The target was a transcriptional regulator from Gammaproteobacteria.

Target sequence: MLQLIDEQDTQQAFAEYLKTKRKQAKLSREKLAVKSGVPAPTIKKFENTGQISLRQFLLLWLSLDNIS

Starting antibody Fv, numbered sequentially along each chain: VH: QVQLVESGPALVKPTQTLTLTCSFSGFSLSGLGMGVSWIRQPPGKALEWLALIDSSDRKYYSSSLKTRLTISKDTSKSQVVLTMTNMDPVDTATYYCARAQVFEFVNLIIFDLWGRGTLVTVSS VL: QPVLTQPPSASGTPGQRVTISCSGSSSNLGNAIVSWYQQVPGTAPKLLIYGNDIRASGVPDRFSGSKSATSASLAISGLQSEDEADYYCAAVWRGGTLYAVFGGGTKLTVL

Backbone model:
């Protein structure tokens, strides 16, 4: 278990995970923006680059985690 | 339906080992950062965190109780099991299991869904 | 292990604003991220605030959270009778592995 995972790699893993969850829920970025309160351009930047504030990350995460 | 349900209630004698099972449905313990935690509450007293197991089988324990606690999961049964050895009357409490969102990179755990709790009574 | 200290009780009348404090050992929370849980008597706790100041789904906007280096605060404006409950702050630290700590709880009475 000796792998140094830097912050960028961790952010990219979370971005890929949340993008997958969004697509599984059949949500456009615009619909997720309404549900989460995070602007669609911010969601796009996050999904493409992993860059997002902690607050907006938590808003996205909890909006998607309970979708049935 | 997303829910967690604790086994019990239970009556144990001092020195016995308690085994509690959390059965959950409507989510899987396979998502990144997903976990299940145990928290207890003695009657009329504060919440006390006990343990957590995450989707990567990483285990976290209360430092004061870690020698008495073991947490494990059975993903095929959607269950998490807590054992607590050498039970004493002061361990009488309501025991809750809760879904946890674990964010290691910022030292954050959020307990976003709780079971109804189960009473565990320890008396001779 | 860090301790989170809350006043054991708080009270207010309907319509008032009430705050509940949460402070760390030696009045220091550092960079810890605080959550708040509401427990209506006889029920399980539920998540109220996370990430210091973000309301959980379904929580009215009269609930708000804030955090400084020394303390966190839960504020309830427009106090209502259904707000009568126990309130717990929680935070997480690392001492080898992560561990969570709950505050001692605050019993809020609506007069």
């Amino acid at each position: 278990m000796l792998q140094l995972i830097d912050e960028q790699d961790t952010q990219q893993a979370f971005a890929e995970y949340l993008k997958t969850k969004r697509k599984q829920a059949k949500l456009s970025r615009e619909k997720l923006a309404v549900k989460s309160g995070v602007p669609a351009p911010t969601i796009k930047k996050f999904e493409n680059t992993g860059q997002i504030s902690l607050r907006q990350f938590l808003l996205l995460w909890l909006s998607l985690d309970n979708i049935s | 339906q997303v829910q967690l349900v604790e086994s019990g209630p239970a009556l144990v004698k001092p020195t016995q080992t308690l085994t509690l099972t959390c059965s959950f449905s409507g989510f899987s313990l396979s998502g990144l950062g997903m976990g299940v935690s145990w928290i207890r509450q003695p009657p009329g007293k504060a919440l006390e965190w006990l343990a957590l197991i995450d989707s990567s089988d990483r285990k976290y324990y209360s430092s004061s109780l870690k020698t008495r606690l073991t947490i494990s999961k059975d993903t095929s049964k959607s269950q998490v099991v807590l054992t607590m050895t050498n039970m004493d009357p002061v361990d009488t409490a309501t025991y809750y299991c809760a879904r946890a969102q674990v964010f290691e990179f910022v030292n954050l755990i959020i307990f976003d869904l709780w079971g109804r709790g189960t009473l565990v009574t320890v008396s001779s | 292990q860090p301790v989170l200290t809350q006043p054991p009780s708080a009270s207010g009348t309907p319509g008032q604003r009430v705050t509940i404090s949460c402070s760390g050992s030696s009045s220091n929370l550092g960079n810890a991220i605080v959550s708040w849980y509401q427990q209506v008597p006889g029920t399980a706790p539920k998540l109220l605030i996370y990430g210091n100041d973000i309301r959980a789904s379904g929580v009215p906007d009269r609930f708000s959270g804030s955090k400084s280096a020394t303390s966190a605060s839960l504020a309830i404006s427009g106090l209502q009778s259904e707000d009568e409950a126990d309130y717990y702050c929680a935070a997480v630290w690392r001492g080898g592995t992560l561990y969570a700590v709950f505050g001692g709880g605050t019993k809020l009475t609506v007069l």

All structures and effects on binding described here were computed, and none was measured.

## Mutant 1: heavy-chain L32M and G33A

In heavy-chain CDR-H1, L32 lay against the target's F14, Y17 and W61, while G33 made no steady contact. With L32M and G33A, predicted affinity increased greatly, and both were carried forward in the running best.

M32 kept those aromatic partners, reached A13 and formed a backbone hydrogen bond to Y17, while A33 touched W61. Heavy-chain F103 gained the target's F14, and heavy-chain F105 lost F57. A flexible methionine and an added methyl group probably fitted this aromatic patch more closely, although their contributions could not be separated.

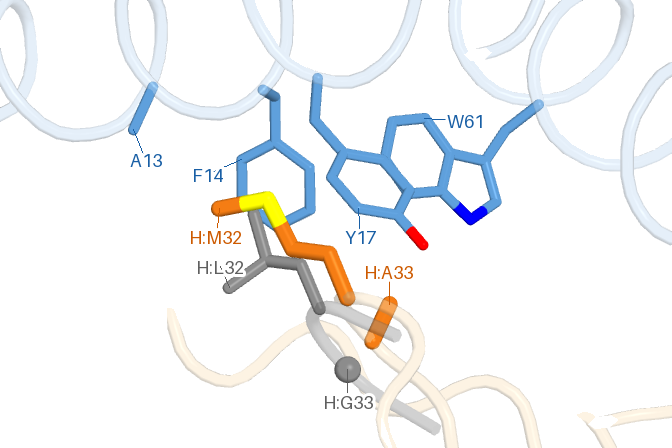
Heavy-chain L32M and G33A beside target A13, F14, Y17 and W61, with old side chains gray, new ones orange and target residues blue. These views use one predicted model apiece and draw its polar contacts as dashes; a bond that most other predictions lack is treated as absent in the text.

## Mutant 2: heavy-chain F105Y and I110V, light-chain Y50N

In CDR-H3, F105 contacted the target's T10 and F14, and I110 grazed L58 and L62. Light-chain framework residue Y50 rested on both leucines. The mutant was inferior by the score.

Y105 kept its partners, but V110 lost contact and N50 only brushed L58. Uncovering the leucines probably outweighed new contacts from heavy-chain Q101 to W61 and light-chain I33 to L54.

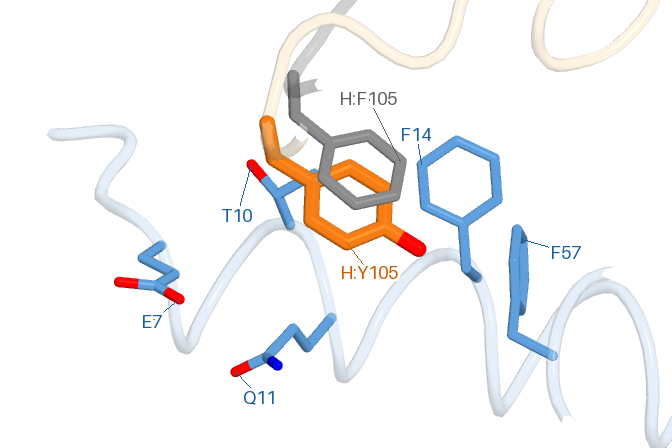
Heavy-chain F105Y near target T10, F14 and F57.

## Mutant 3: heavy-chain F105Y, light-chain D53W

F105Y, beside the target's T10 and F14, was now paired with replacement of D53, the CDR-L2 residue that formed a salt bridge with target R55. Predicted affinity decreased sharply.

The complex could not be modelled reliably. Because Y105 had kept its contacts in mutant 2, loss of the charge pair was the likelier cause.

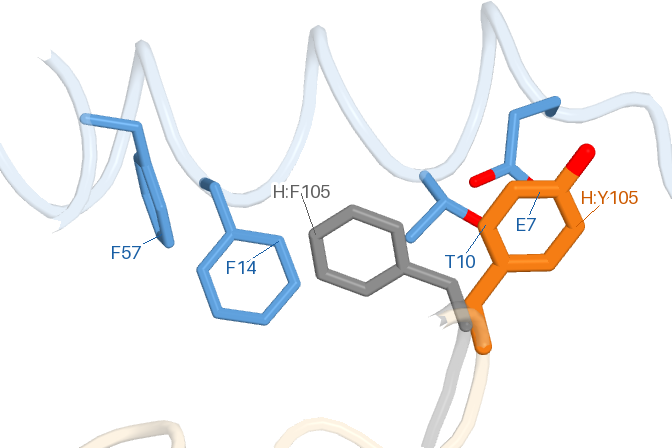
Heavy-chain F105Y laid onto the earlier pose, near target T10, F14 and F57.

## Mutant 4: heavy-chain M32W and D112W, light-chain D53K

M32 occupied the target's aromatic patch, D112 sat near the like-charged target D65, and D53 paired with R55. This mutant scored far below the running best.

No dependable binding arrangement emerged. Lysine would be expected to repel R55, and tryptophan might crowd position 32, obscuring any benefit from removing the charge near D65.

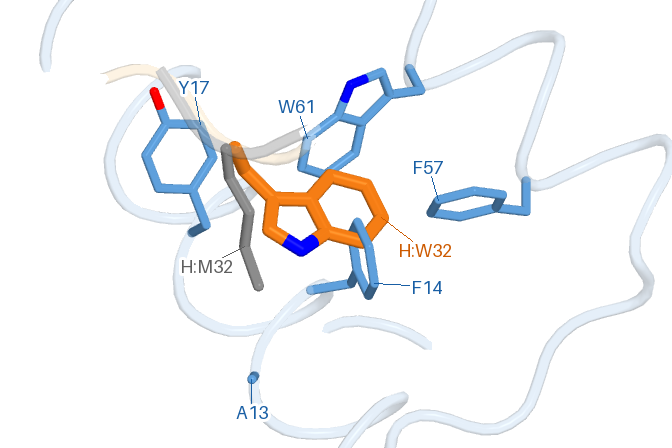
Heavy-chain M32W laid onto the earlier pose, beside target F14, Y17 and W61.

## Mutant 5: heavy-chain L108K, light-chain D53S

L108 in CDR-H3 met the target's L58, and D53 supplied the salt bridge to R55. Substituting both caused a large decrease in predicted affinity.

The binder's placement became uncertain. Lysine would bring a charge against a hydrophobic side chain, while serine could not balance the arginine's charge.

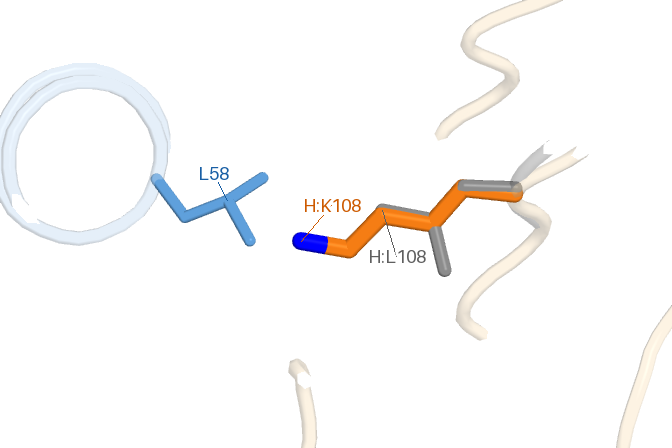
Heavy-chain L108K laid onto the earlier pose, next to target L58.

## Mutant 6: heavy-chain F103I, light-chain I54E

F103 in CDR-H3 nestled among the target's F14, F57, L58 and W61, and I54 in CDR-L2 lay against R55 and L59. By the score, the mutant was greatly inferior.

No trustworthy pose was found. Isoleucine lacks the broad ring that spanned four partners, and glutamate, although complementary to R55 in charge, would suit L59 poorly.

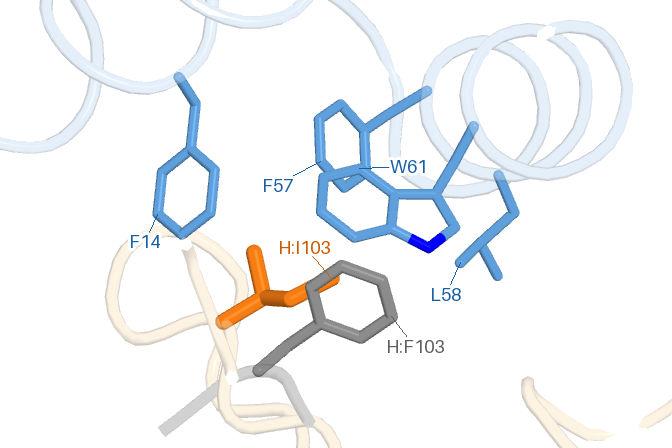
Heavy-chain F103I among target F14, F57, L58 and W61.

## Mutant 7: heavy-chain M32V, light-chain I54Q

M32 contacted the target's A13, F14, Y17 and W61, while I54 covered R55 and L59. Predicted affinity fell steeply when both were replaced.

The predicted geometry was again unreliable. Short, branched valine may have lacked methionine's reach, and glutamine would make a nonpolar contact more polar.

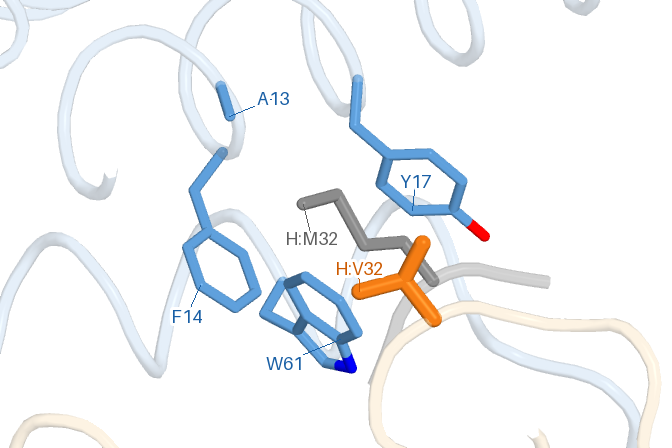
Heavy-chain M32V beside target A13, F14, Y17 and W61.

## Mutant 8: heavy-chain F103L and F105N

These two CDR-H3 phenylalanines shared the target's F14, with F103 also touching F57, L58 and W61, and F105 touching T10. The double mutant was far inferior by the score.

L103 retained only F14 and F57, and N105 had no steady partner. Heavy-chain Q101 settled against W61, but apparently could not replace the surface buried by two rings.

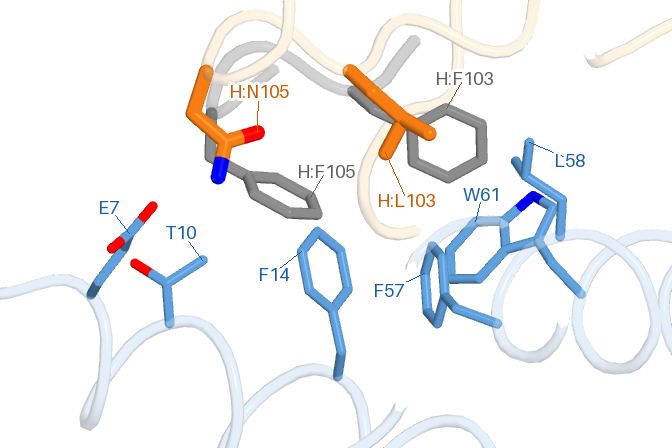
Heavy-chain F103L and F105N near target T10, F14, F57, L58 and W61.

## Mutant 9: light-chain Y50S and I54V

Y50 covered the target's L58 and L62, beside the contacts of I54 with R55 and L59. Shortening both side chains greatly decreased predicted affinity.

V54 kept its partners and added L58, and heavy-chain Q101 leaned against W61, but S50 only skimmed the leucines. As in mutant 2, a small polar residue seemed a poor replacement for the tyrosine ring.

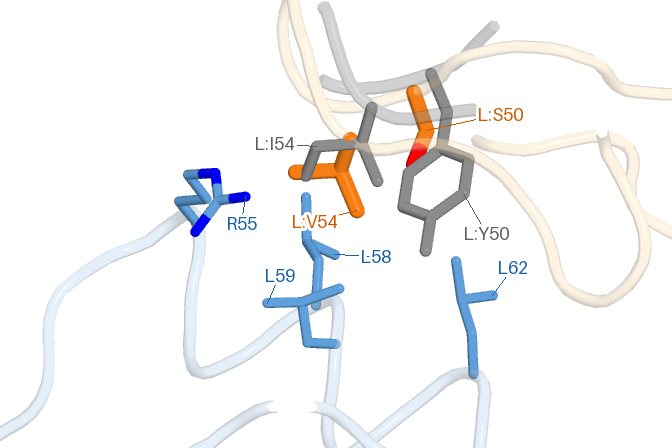
Light-chain I54V and Y50S beside target R55, L58, L59 and L62.

## Mutant 10: heavy-chain G31I, light-chain I54V

G31 in CDR-H1 made marginal contact with the target's Y17, and I54 adjoined R55 and L59. The result was a much inferior score.

I31 engaged Y17 and V54 exchanged L59 for L58, but the binder shifted. It gained contacts with the target's terminal N66, I67 and S68, while heavy-chain M32 lost W61, heavy-chain F103 lost L58 and light-chain Y50 lost L62. Those helical contacts were probably worth more than the new loop contacts.

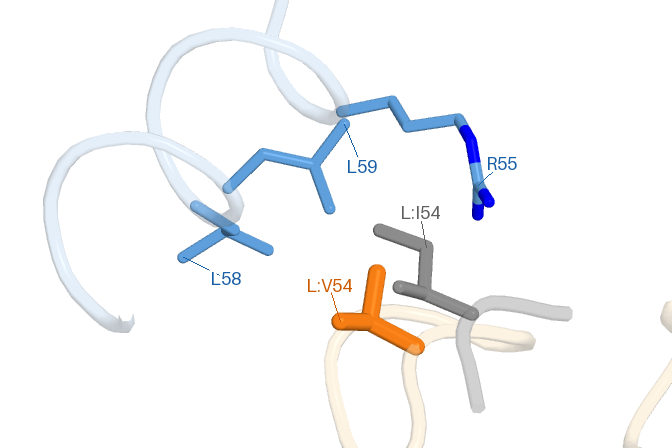
Light-chain I54V near target R55, L58 and L59.

## Mutant 11: heavy-chain A33I and F103L

A33 touched the target's W61, which F103 also contacted along with F14, F57 and L58. Predicted affinity decreased by a wide margin.

I33 reached both F14 and W61, whereas L103 held only F57 and L58. Extra bulk in CDR-H1 apparently could not stand in for the ring in CDR-H3.

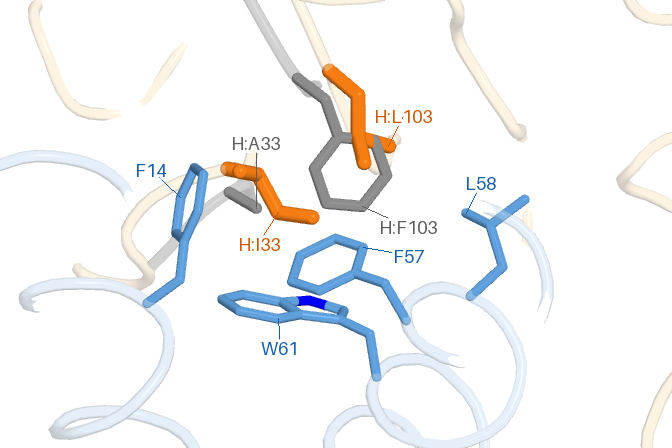
Heavy-chain F103L and A33I among target F14, F57, L58 and W61.

## Mutant 12: heavy-chain R99M and V106T, light-chain I54E

In CDR-H3, R99 hydrogen-bonded to the target's N66 and V106 touched L54. Light-chain I54 lay against R55 and L59. This combination proved far inferior by the score.

Modelling gave no credible complex. Methionine could not reproduce arginine's hydrogen bonding, and the other substitutions made nonpolar contacts polar, so any of the three might have contributed.

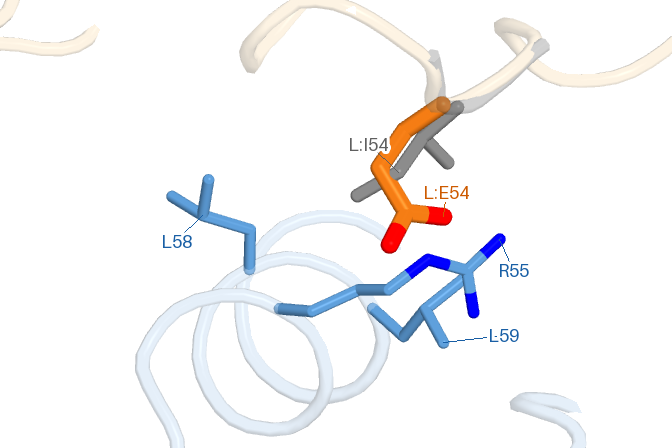
Light-chain I54E laid onto the earlier pose, near target R55, L58 and L59.

## Mutant 13: heavy-chain F103V, light-chain I54F

Here F103, amid the target's F14, F57, L58 and W61, became smaller, while I54, beside R55 and L59, became larger. A large drop in predicted affinity followed.

The binder adopted a different pose, in which V103 lost L58 and F54 gained it. Both side chains remained hydrophobic, suggesting that shape mattered as well.

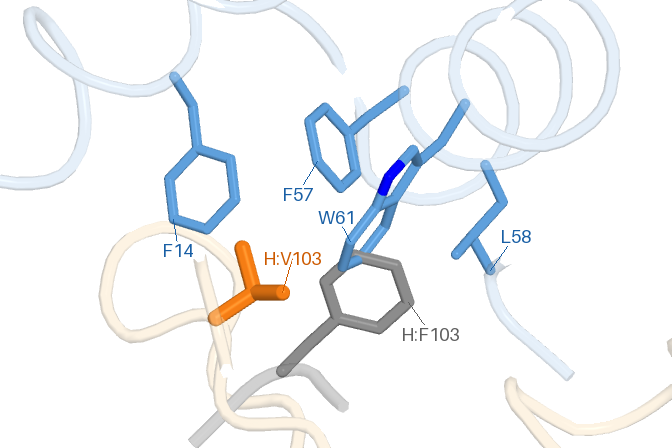
Heavy-chain F103V among target F14, F57, L58 and W61.

## Mutant 14: heavy-chain G31D and F103M

G31 grazed the target's Y17, and F103 bridged F14, F57, L58 and W61. Against the running best, the mutant scored much lower.

D31 still only grazed Y17, and M103 lost F14. Methionine, like leucine and valine, covered just part of the site, plausibly because it lacked a flat ring.

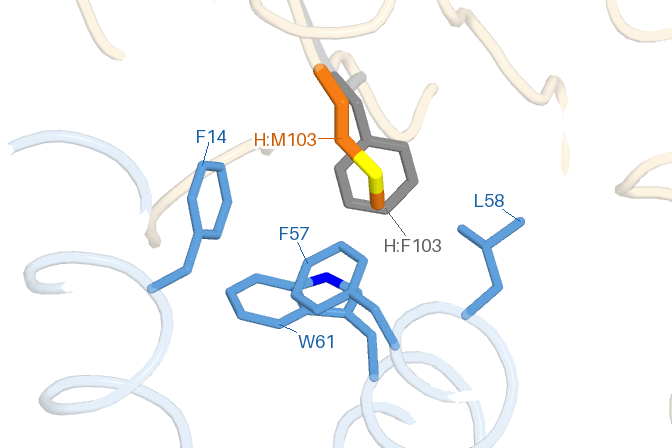
Heavy-chain F103M among target F14, F57, L58 and W61.

## Mutant 15: heavy-chain F105L, L108F and I110E

Along CDR-H3, F105 contacted the target's T10 and F14, L108 contacted L58, and I110 lightly touched L58 and L62. Predicted affinity decreased heavily.

The binder could not be positioned with confidence. Reshaping two hydrophobic contacts while placing a charge near the leucines may have disrupted the loop's fit.

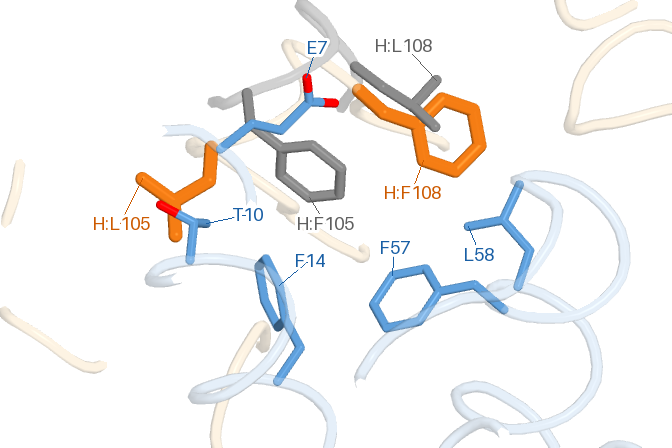
Heavy-chain F105L and L108F near target T10, F14 and L58.

## Mutant 16: heavy-chain S56N, Q101H and N107D

Q101 in CDR-H3 hydrogen-bonded to the target's W61, whereas N107 and the CDR-H2 residue S56 had no steady partners. Predicted affinity increased, and the running best took on all three substitutions.

H101 lay against the target's D65 and hydrogen-bonded to it, while N56 and D107 remained out of contact. Histidine can donate a hydrogen bond to a carboxylate, offering a plausible explanation, although it was not tested alone.

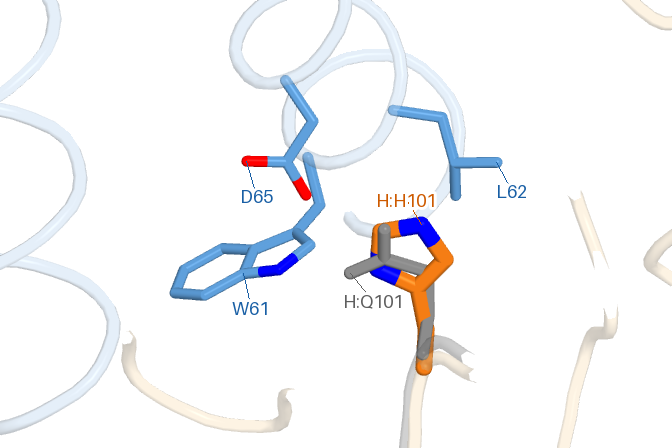
Heavy-chain Q101H near target W61, L62 and D65.

## Mutant 17: light-chain A56L and V92A

Neither A56 in CDR-L2 nor V92 in CDR-L3 steadily touched the target. The mutant was inferior to the new running best by the score.

The introduced L56 just reached the target's L62, and A92 made no contact. Heavy-chain H101 gained a hydrogen bond and packing with W61, but heavy-chain M32 lost that residue, possibly an unfavorable trade.

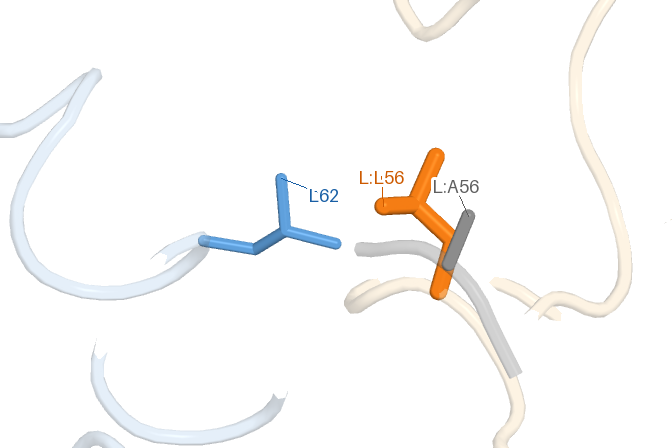
Light-chain A56L near target L62.

## Mutant 18: heavy-chain Y60F, light-chain W93F

Y60 in CDR-H2 and W93 in CDR-L3 likewise lacked steady target contacts. This mutant was superior by the score, and both substitutions were kept.

Neither phenylalanine engaged the target. Heavy-chain M34 gained the target's S68, while heavy-chain A33 and H101 lost their packing against W61 and D65, respectively. These contacts did not clearly explain the gain.

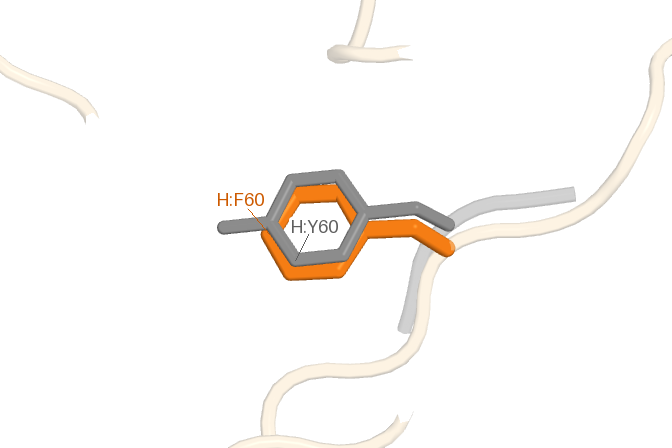
Heavy-chain Y60F, with no target residue close enough to be drawn.

## The design and its target

Mutant 18 was the overall best, far superior to the start by the score, with a confidently predicted interface. It carried heavy-chain L32M, G33A, S56N, Y60F, Q101H and N107D, and light-chain W93F.

Final sequence: VH: QVQLVESGPALVKPTQTLTLTCSFSGFSLSGMAMGVSWIRQPPGKALEWLALIDSNDRKFYSSSLKTRLTISKDTSKSQVVLTMTNMDPVDTATYYCARAHVFEFVDLIIFDLWGRGTLVTVSS VL: QPVLTQPPSASGTPGQRVTISCSGSSSNLGNAIVSWYQQVPGTAPKLLIYGNDIRASGVPDRFSGSKSATSASLAISGLQSEDEADYYCAAVFRGGTLYAVFGGGTKLTVL

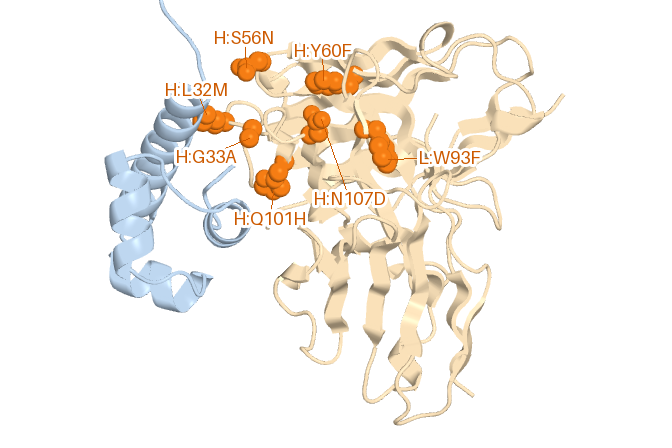
The whole final complex, with the target pale blue, the binder pale orange and side chains that differ from the start as orange spheres.

The predictions favored close hydrophobic cover of the target's helices. In the heavy chain, this meant phenylalanine at 103 against F14, F57, L58 and W61, an aromatic ring at 105 against T10 and F14, and flexible M32 with small A33 at the aromatic patch. The target's leucines 54, 58, 59 and 62 were covered by heavy-chain V106, L108 and H101 and light-chain I33, Y50 and I54. An acidic residue at light-chain 53 complemented R55, while heavy-chain R99 and the backbone of heavy-chain S28 hydrogen-bonded to the terminal S68.

The predictions disfavored removing the ring at heavy-chain 103, placing small polar residues at light-chain 50, changing the isoleucine at light-chain 54, losing the salt bridge and bringing charges against the leucines. Because every mutant combined substitutions, these preferences remained inferences, strongest where the same position had been changed repeatedly.